# Reading a nanobody interface, substitution by substitution

Target, a helix-turn-helix type 11 domain-containing protein from *Ligilactobacillus agilis*: MEEEFITILPATVRYNRDLKPNEKVLYSELLIKSYPLGYCEINNRELATSFHVTRQSISGWLSDLVRAGYIEIKVKITDPKLGRIERKIYPLVSAETRQALSKLYAEG

Starting binder, a nanobody (VHH): QLQLVESGGGLVQAGGSMRLSCAASRNIGNYIMGWHRQAPGKQRELVAKIFDDQIAYADSVKGRFTISRDNTKNTVYLQMNSLKVEDTAVYYCAAYDIIWDRDYWGQGTQVTVSS

Predicted starting complex, target first:
């Protein structure tokens, strides 16, 4: 899996003193992973691999981002025979951030 | 760490009813709660799942079993009606943490349906 080369870290997250530095980086990763659909389906194992940390660290950071209102996680129960679920992570994004992501994506 | 404790199992005659309960050690709002079962010599199989207002059932129990939850009591229920001998199994409560991407399991409760 190739990592996106460039992402953004919006001021509303960057200056939030209640977030750990790595939570801010995770948010910005989720931003680029979610463009253009507005969500991504990346699991905690994949994020842990990309960040070179434990799944427990990723889980804690996601939990803090949900609590702080920067991301929303939605699930759908799809195939009861196989017990499958779809988990989608939605970064909550300002219009300015969405525009910045659009420009970044178009120039890449 | 989420703990799950099943109760309500036992012996019941075919055609009868039984209600299983699963008490969780904390708020269950961020968990997909479910029931699985394992009959002797068979693989564990999904029985029912519930998250928010979404519910799914295995074909073999559809129309006979009802999953529900009470978030104020952190408890999930499985109402089993029209029980058949083939419903005999150990029933496990399961929880999937949508944020931590992790499964939790109870120790199981035996349900035996006699003819």
């Amino acid at each position: 899996m190739e990592e996106e080369f460039i992402t953004i870290l919006p001021a509303t997250v960057r200056y939030n003193r209640d977030l750990k530095p790595n939570e801010k980086v995770l948010y910005s990763e989720l931003l680029i992973k979610s463009y253009p659909l507005g969500y991504c389906e990346i699991n905690n194992r994949e994020l842990a691999t990309s960040f070179h940390v434990t799944r427990q660290s990723i889980s804690g950071w996601l939990s803090d981002l949900v609590r702080a209102g920067y991301i929303e996680i939605k699930v759908k129960i799809t195939d009861p025979k196989l017990g499958r679920i779809e988990r989608k992570i939605y970064p909550l994004v300002s219009a300015e951030t969405r525009q910045a992501l659009s420009k970044l994506y178009a120039e890449g | 760490q989420l703990q799950l404790v099943e109760s309500g199992g036992g012996l019941v005659q075919a055609g009868g009813s039984m209600r299983l309960s699963c008490a969780a050690s904390r708020n269950i709002g961020n968990y997909i709660m479910g029931w699985h079962r394992q009959a002797p010599g068979k693989q564990r199989e999904l029985v029912a799942k519930i998250f928010d207002d979404q519910i799914a059932y295995a074909d073999s129990v559809k129309g006979r079993f009802t999953i529900s939850r009470d978030n104020t009591k952190n408890t999930v229920y499985l109402q089993m009606n029209s029980l058949k001998v083939e419903d005999t199994a150990v029933y496990y409560c399961a929880a999937y943490d949508i944020i931590w991407d992790r499964d939790y399991w109870g120790q199981g409760t035996q349900v035996t349906v006699s003819s």

The site spanned helices, strands and a loop of the target. The binder's CDR3 lay against the target's helical residues N44, S59, L62, S63 and V66 and reached the neighbouring strands. CDR1 and CDR2 met those strands around V75, I77 and I85, and CDR2 extended to the target loop bearing P80 and G83.

Numbering runs sequentially along each chain and follows no antibody scheme. All structures and binding effects here were computed, so experiments might show something different. Each mutant was compared with the baseline, meaning the best design up to that point.

## 1. Q to D at position 54

The binder's Q54, in CDR2, hydrogen-bonded to the backbone of target V75 and I77. With aspartate there, predicted affinity fell. The mutant could not be placed reliably on the target, perhaps because aspartate is shorter and cannot donate hydrogen bonds as an amide does.

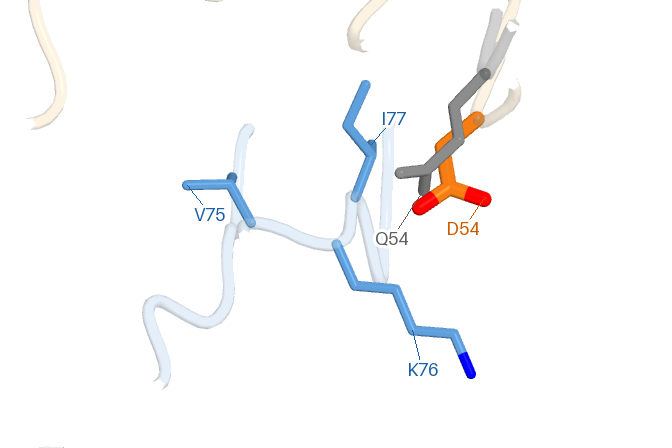
Q to D at position 54 beside target V75, K76 and I77, with the old side chain gray, the new one orange and target residues blue. Dashes in these pictures mark polar contacts in a single prediction; a bond that most other predictions lack is treated as absent in the text.

## 2. F to Y at position 51 and Y to E at position 57

In CDR2, F51 rested on target V75, while Y57 only grazed target P80. This mutant was predicted to bind more tightly and became the baseline.

Y51 kept the V75 contact, and E57 formed a backbone-to-backbone hydrogen bond with P80. Elsewhere, binder D59 met target K81, and binder I32 left V75. A closer fit to the target loop may have helped, but neither substitution can be credited alone.

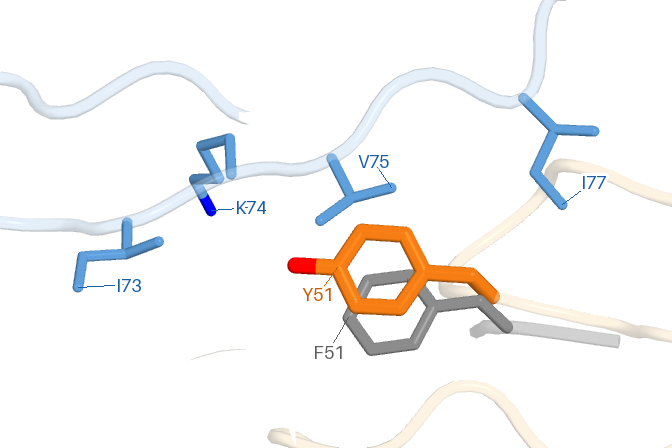
F to Y at position 51, with target I73, K74, V75 and I77.

## 3. I to F at position 98 and I to A at position 99

In CDR3, I98 touched target I73 and V75, and I99 touched target L62, S63 and V66. Their backbones hydrogen-bonded to target R87 and N44, respectively. The modelled interaction got far weaker, and no dependable binding arrangement emerged. Crowding by phenylalanine, a gap left by alanine, or both could have been responsible.

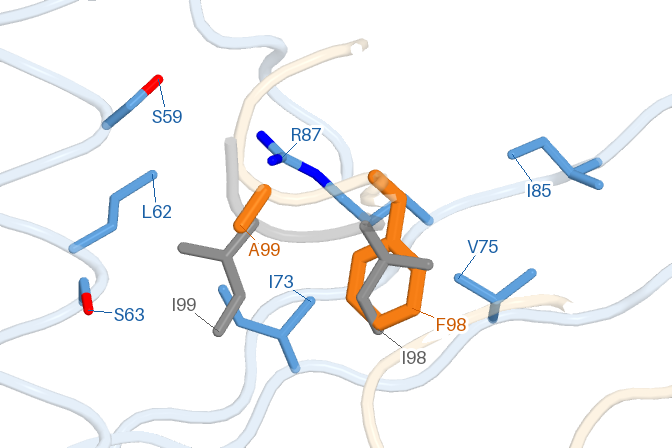
I to F at position 98 and I to A at position 99, overlaid on the baseline pose near target L62, S63, I73 and V75.

## 4. I to Q at position 99

The binder's I99 sat against the target helix at L62, S63 and V66. Glutamine made a far poorer predicted binder, whose position on the target was uncertain. A polar amide probably suited this largely nonpolar patch badly.

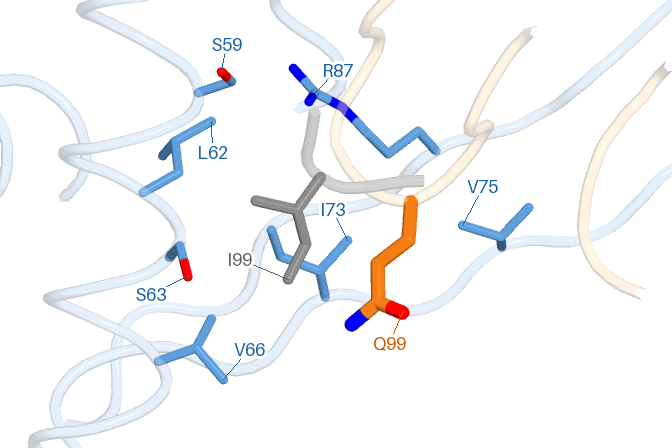
I to Q at position 99 among target L62, S63, V66 and I73.

## 5. I to D at position 32

I32, in CDR1, leaned on target I85. The substitution was predicted to destabilize the complex greatly. No trustworthy pose was available, but placing a charge against a hydrophobic strand surface would likely be costly, since the carboxylate must shed its water.

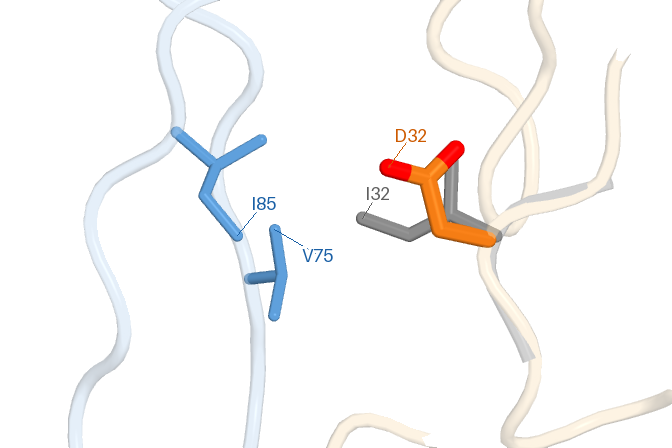
I to D at position 32, overlaid on the baseline pose beside target V75 and I85.

## 6. W to D at position 100

W100, in CDR3, lay across target Q56, S59, G60 and S63. Predicted affinity rose with aspartate, and the substitution was carried forward.

D100 hydrogen-bonded to target S59 and, through its backbone, to target N44. Binder I99 gained a backbone hydrogen bond to target R87, and binder I32 regained target V75. Binder D101 traded a salt bridge with target R55 for a hydrogen bond to the N44 backbone. Removing the bulky ring may have let CDR3 settle against this polar surface.

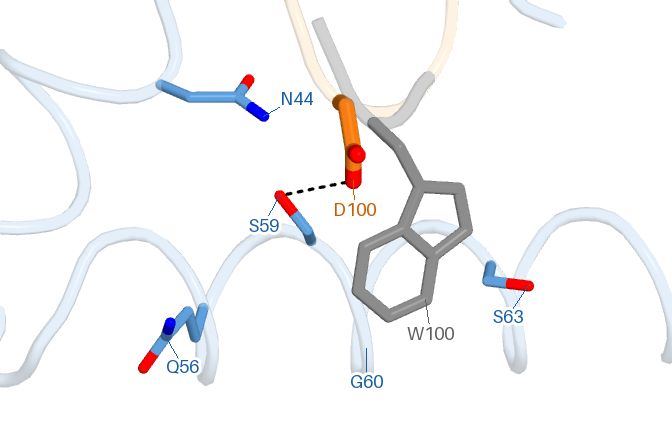
W to D at position 100, with target N44, Q56, S59, G60 and S63.

## 7. I to T at position 55

I55, in CDR2, made only glancing contact with target I77 and P80. The mutant was predicted to bind far more weakly.

T55 had no persistent target contact. Binder Q54 lost its packing against I77, and binder E57 and D101 lost their hydrogen bonds to target P80 and N44, respectively. Isoleucine's own contacts hardly explained so large an effect; it may have supported the shape of CDR2.

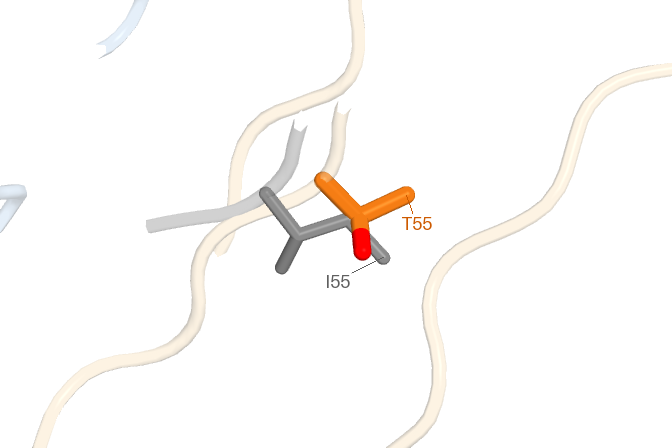
I to T at position 55, with no target residue near enough to be drawn.

## 8. I to V at position 32

The binder's I32 now touched both V75 and I85 of the target. Valine gave a better predicted binder, which became the baseline.

V32 retained only the V75 contact, so contacts alone did not explain the gain. A smaller side chain that stayed nonpolar, unlike aspartate, perhaps fitted more comfortably.

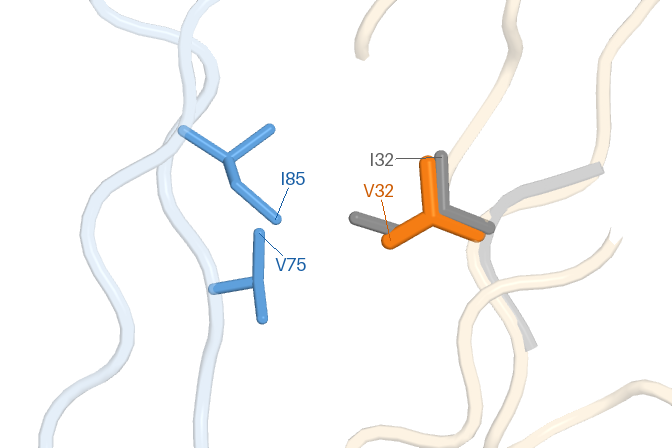
I to V at position 32 next to target V75 and I85.

## 9. D to H at position 101

D101, in CDR3, lay against target N44 and R87 and formed a salt bridge with the latter. It also hydrogen-bonded to the N44 backbone and, through its own backbone, to target R55. With histidine, the modelled interaction got weaker.

H101 touched target N43, N44 and R87, and binder V32 reached target I85. This added packing apparently could not repay the lost salt bridge and hydrogen bonds.

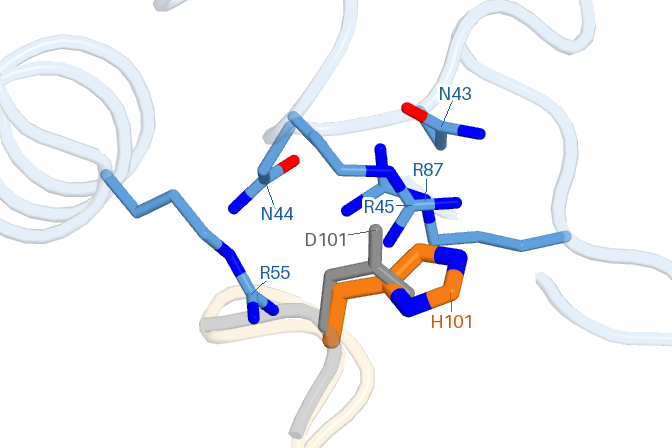
D to H at position 101, with target N43, N44, R55 and R87.

## 10. I to G at position 99

The binder's I99 nestled against target L62 and S63, with backbone hydrogen bonds to target N44 and R87. Predicted affinity fell sharply, and the mutant had no well-defined placement. Glycine removed the side chain and probably also loosened the backbone that made those bonds.

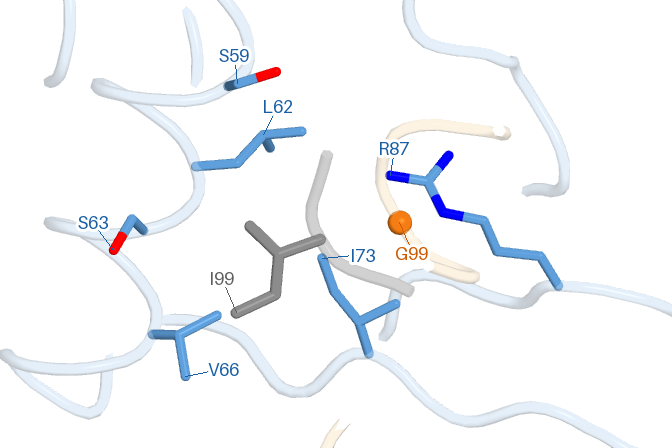
I to G at position 99, overlaid on the baseline pose near target L62, S63, V66 and R87.

## 11. I to M at position 98

The binder's I98 covered target I73 and V75 while its backbone bonded to target R87. Predicted affinity was essentially unchanged, so the baseline stayed.

M98 kept all these contacts. Binder V32 gained target I85, while hydrogen bonds from binder Q54 to V75 and binder I99 to R87 disappeared. Flexible, nonpolar methionine seemed an adequate stand-in.

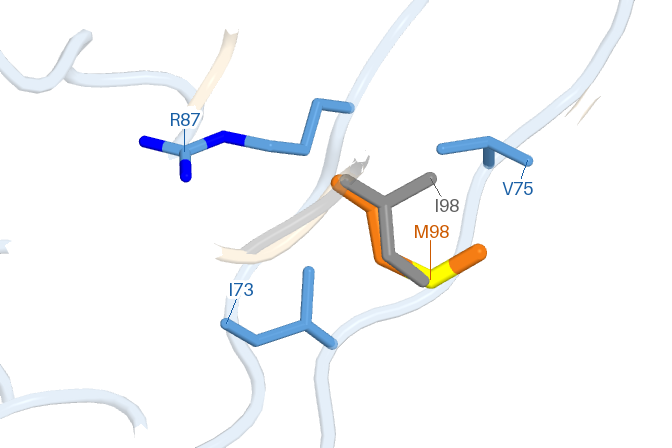
I to M at position 98 beside target I73, V75 and R87.

## 12. A to D at position 58 and D to Y at position 101

A58, in CDR2, brushed target K81, while binder D101 engaged target N44, R55 and R87. Together the substitutions were predicted to destabilize the complex severely.

D58 formed a salt bridge with K81. Y101 touched N44 and R87, with a hydrogen bond to R87 replacing the charge pair. Binder I99 gained target S59, but binder V32, L46 and Q54 lost packing against target V75, L82 and I77, respectively. The bulky tyrosine may have shifted the binder, though its effect could not be separated from that of D58.

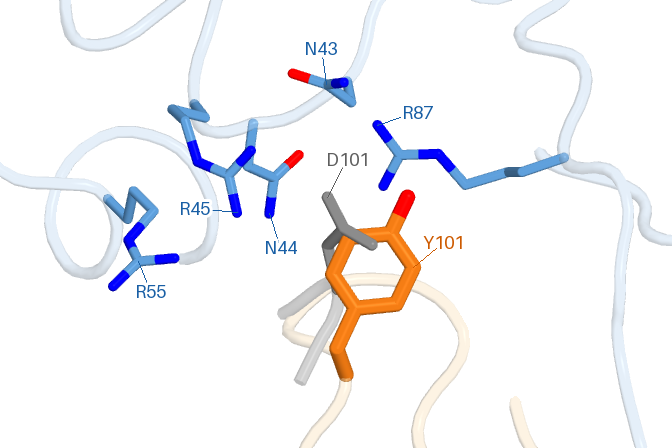
D to Y at position 101 among target N43, N44, R55 and R87.

## 13. K to I at position 49 and Y to E at position 51

In CDR2, K49 touched target G83 and hydrogen-bonded to its backbone, and Y51 rested on target V75. The result was a far poorer predicted binder.

I49 touched target I77 and G83 without that bond, and E51 still met V75. Despite some new packing nearby, binder Q54 and E57 lost hydrogen bonds to target I77 and P80, respectively. Losing lysine's donor group, putting a charge against valine, or both may have unsettled CDR2.

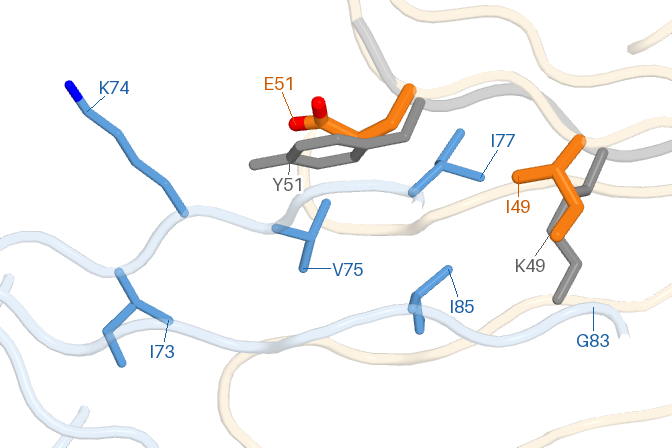
K to I at position 49 and Y to E at position 51, with target V75, I77, G83 and I85.

## 14. Y to D at position 96

Y96, in CDR3, lay over target I85 and R87. The modelled interaction became much weaker with aspartate.

D96 scarcely reached I85. Binder D100 and D101 lost backbone hydrogen bonds to target N44 and R55, respectively, and D101 no longer packed against R87. The aromatic ring probably both covered the strand and braced CDR3.

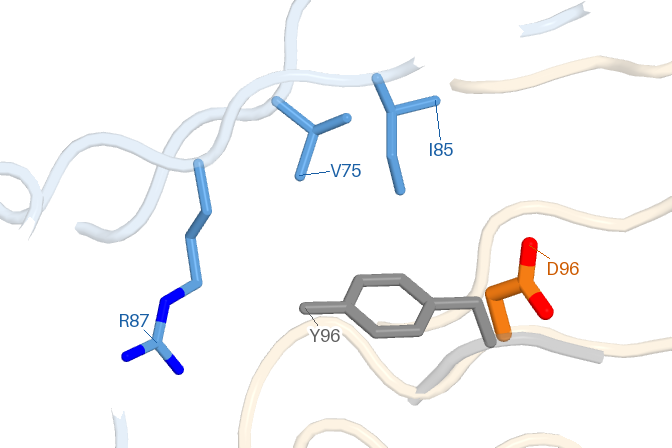
Y to D at position 96 near target V75, I85 and R87.

## 15. D to Q at position 100

The binder's D100 hydrogen-bonded to target S59 and, by its backbone, to target N44. The mutant was predicted to bind about as tightly, and aspartate was retained.

Q100 kept the backbone bond and rested against S59, while binder R102 no longer sat near the like charge of target R55. Negative charge therefore seemed unnecessary at this position.

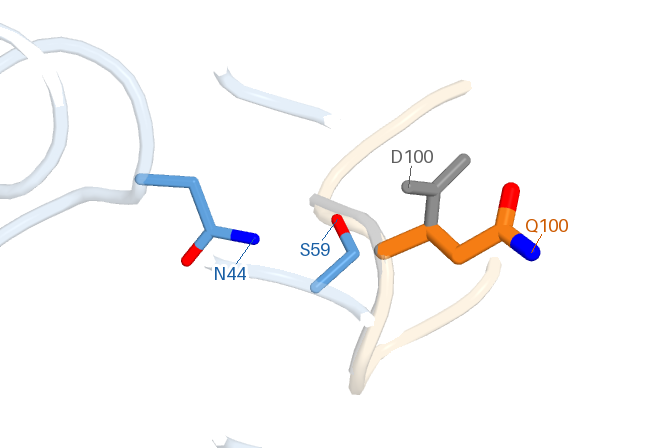
D to Q at position 100 beside target N44 and S59.

## 16. I to V at position 98

The binder's I98 contacted target I73 and V75, with a backbone hydrogen bond to target R87. Valine left the modelled interaction about the same and was not carried forward. V98 preserved these contacts, suggesting that isoleucine's extra carbon contributed little.

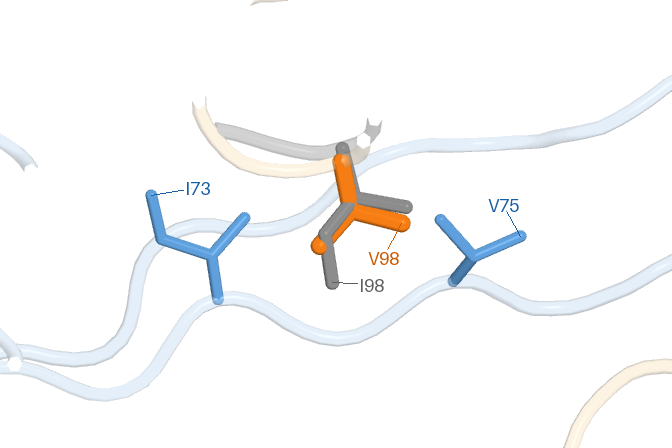
I to V at position 98 against target I73 and V75.

## 17. I to M at position 99 and D to N at position 101

The binder's I99 touched target L62 and S63 and bonded through its backbone to target N44 and R87. Binder D101 engaged target N44, R55 and R87. This pair was predicted to bind more weakly.

M99 packed instead against target V66 and I73, with backbone bonds to target N44 and S59. N101 kept the N44 hydrogen bond but lacked the R87 salt bridge and the R55 bond. Binder V32 moved from target V75 to I85. Either the altered packing or the missing charge could have caused the decline.

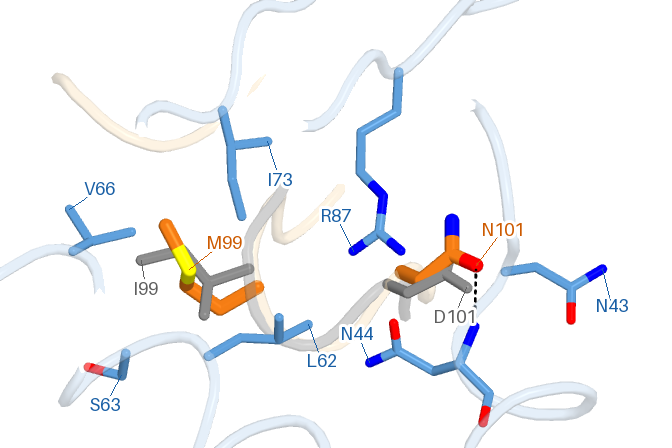
I to M at position 99 and D to N at position 101, with target N44, L62, S63, V66, I73 and R87.

## The best design and what the target wants

The highest-ranked design: QLQLVESGGGLVQAGGSMRLSCAASRNIGNYVMGWHRQAPGKQRELVAKIYDDQIAEADSVKGRFTISRDNTKNTVYLQMNSLKVEDTAVYYCAAYDIIDDRDYWGQGTQVTVSS

It carried I to V at position 32, F to Y at position 51, Y to E at position 57 and W to D at position 100, and was predicted to bind far more tightly than the start.

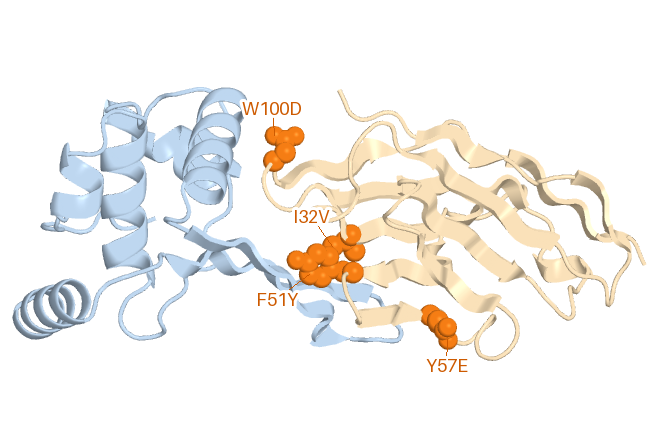
The whole final complex, with the target pale blue, the binder pale orange and side chains that differ from the start as orange spheres.

The predictions favored nonpolar cover for the target's strands: valine at binder position 32, aromatic rings at 51 and 96, and isoleucine, valine or methionine at 98. Against the target helix they favored isoleucine at binder position 99, where glutamine and glycine were very costly.

Around this core, they favored polar binder residues: Q54 and probably K49 to bond with the target's backbone, aspartate or glutamine at 100, and D101 to pair with target R87. Binder E57 and D59 held the target loop at P80 and K81, although their separate contributions were untested.

The predictions argued against aspartate at binder positions 32, 54 and 96, tryptophan at 100, and giving up the negative charge at 101. They also favored keeping the binder's I55, which mattered greatly despite having almost no contact with the target.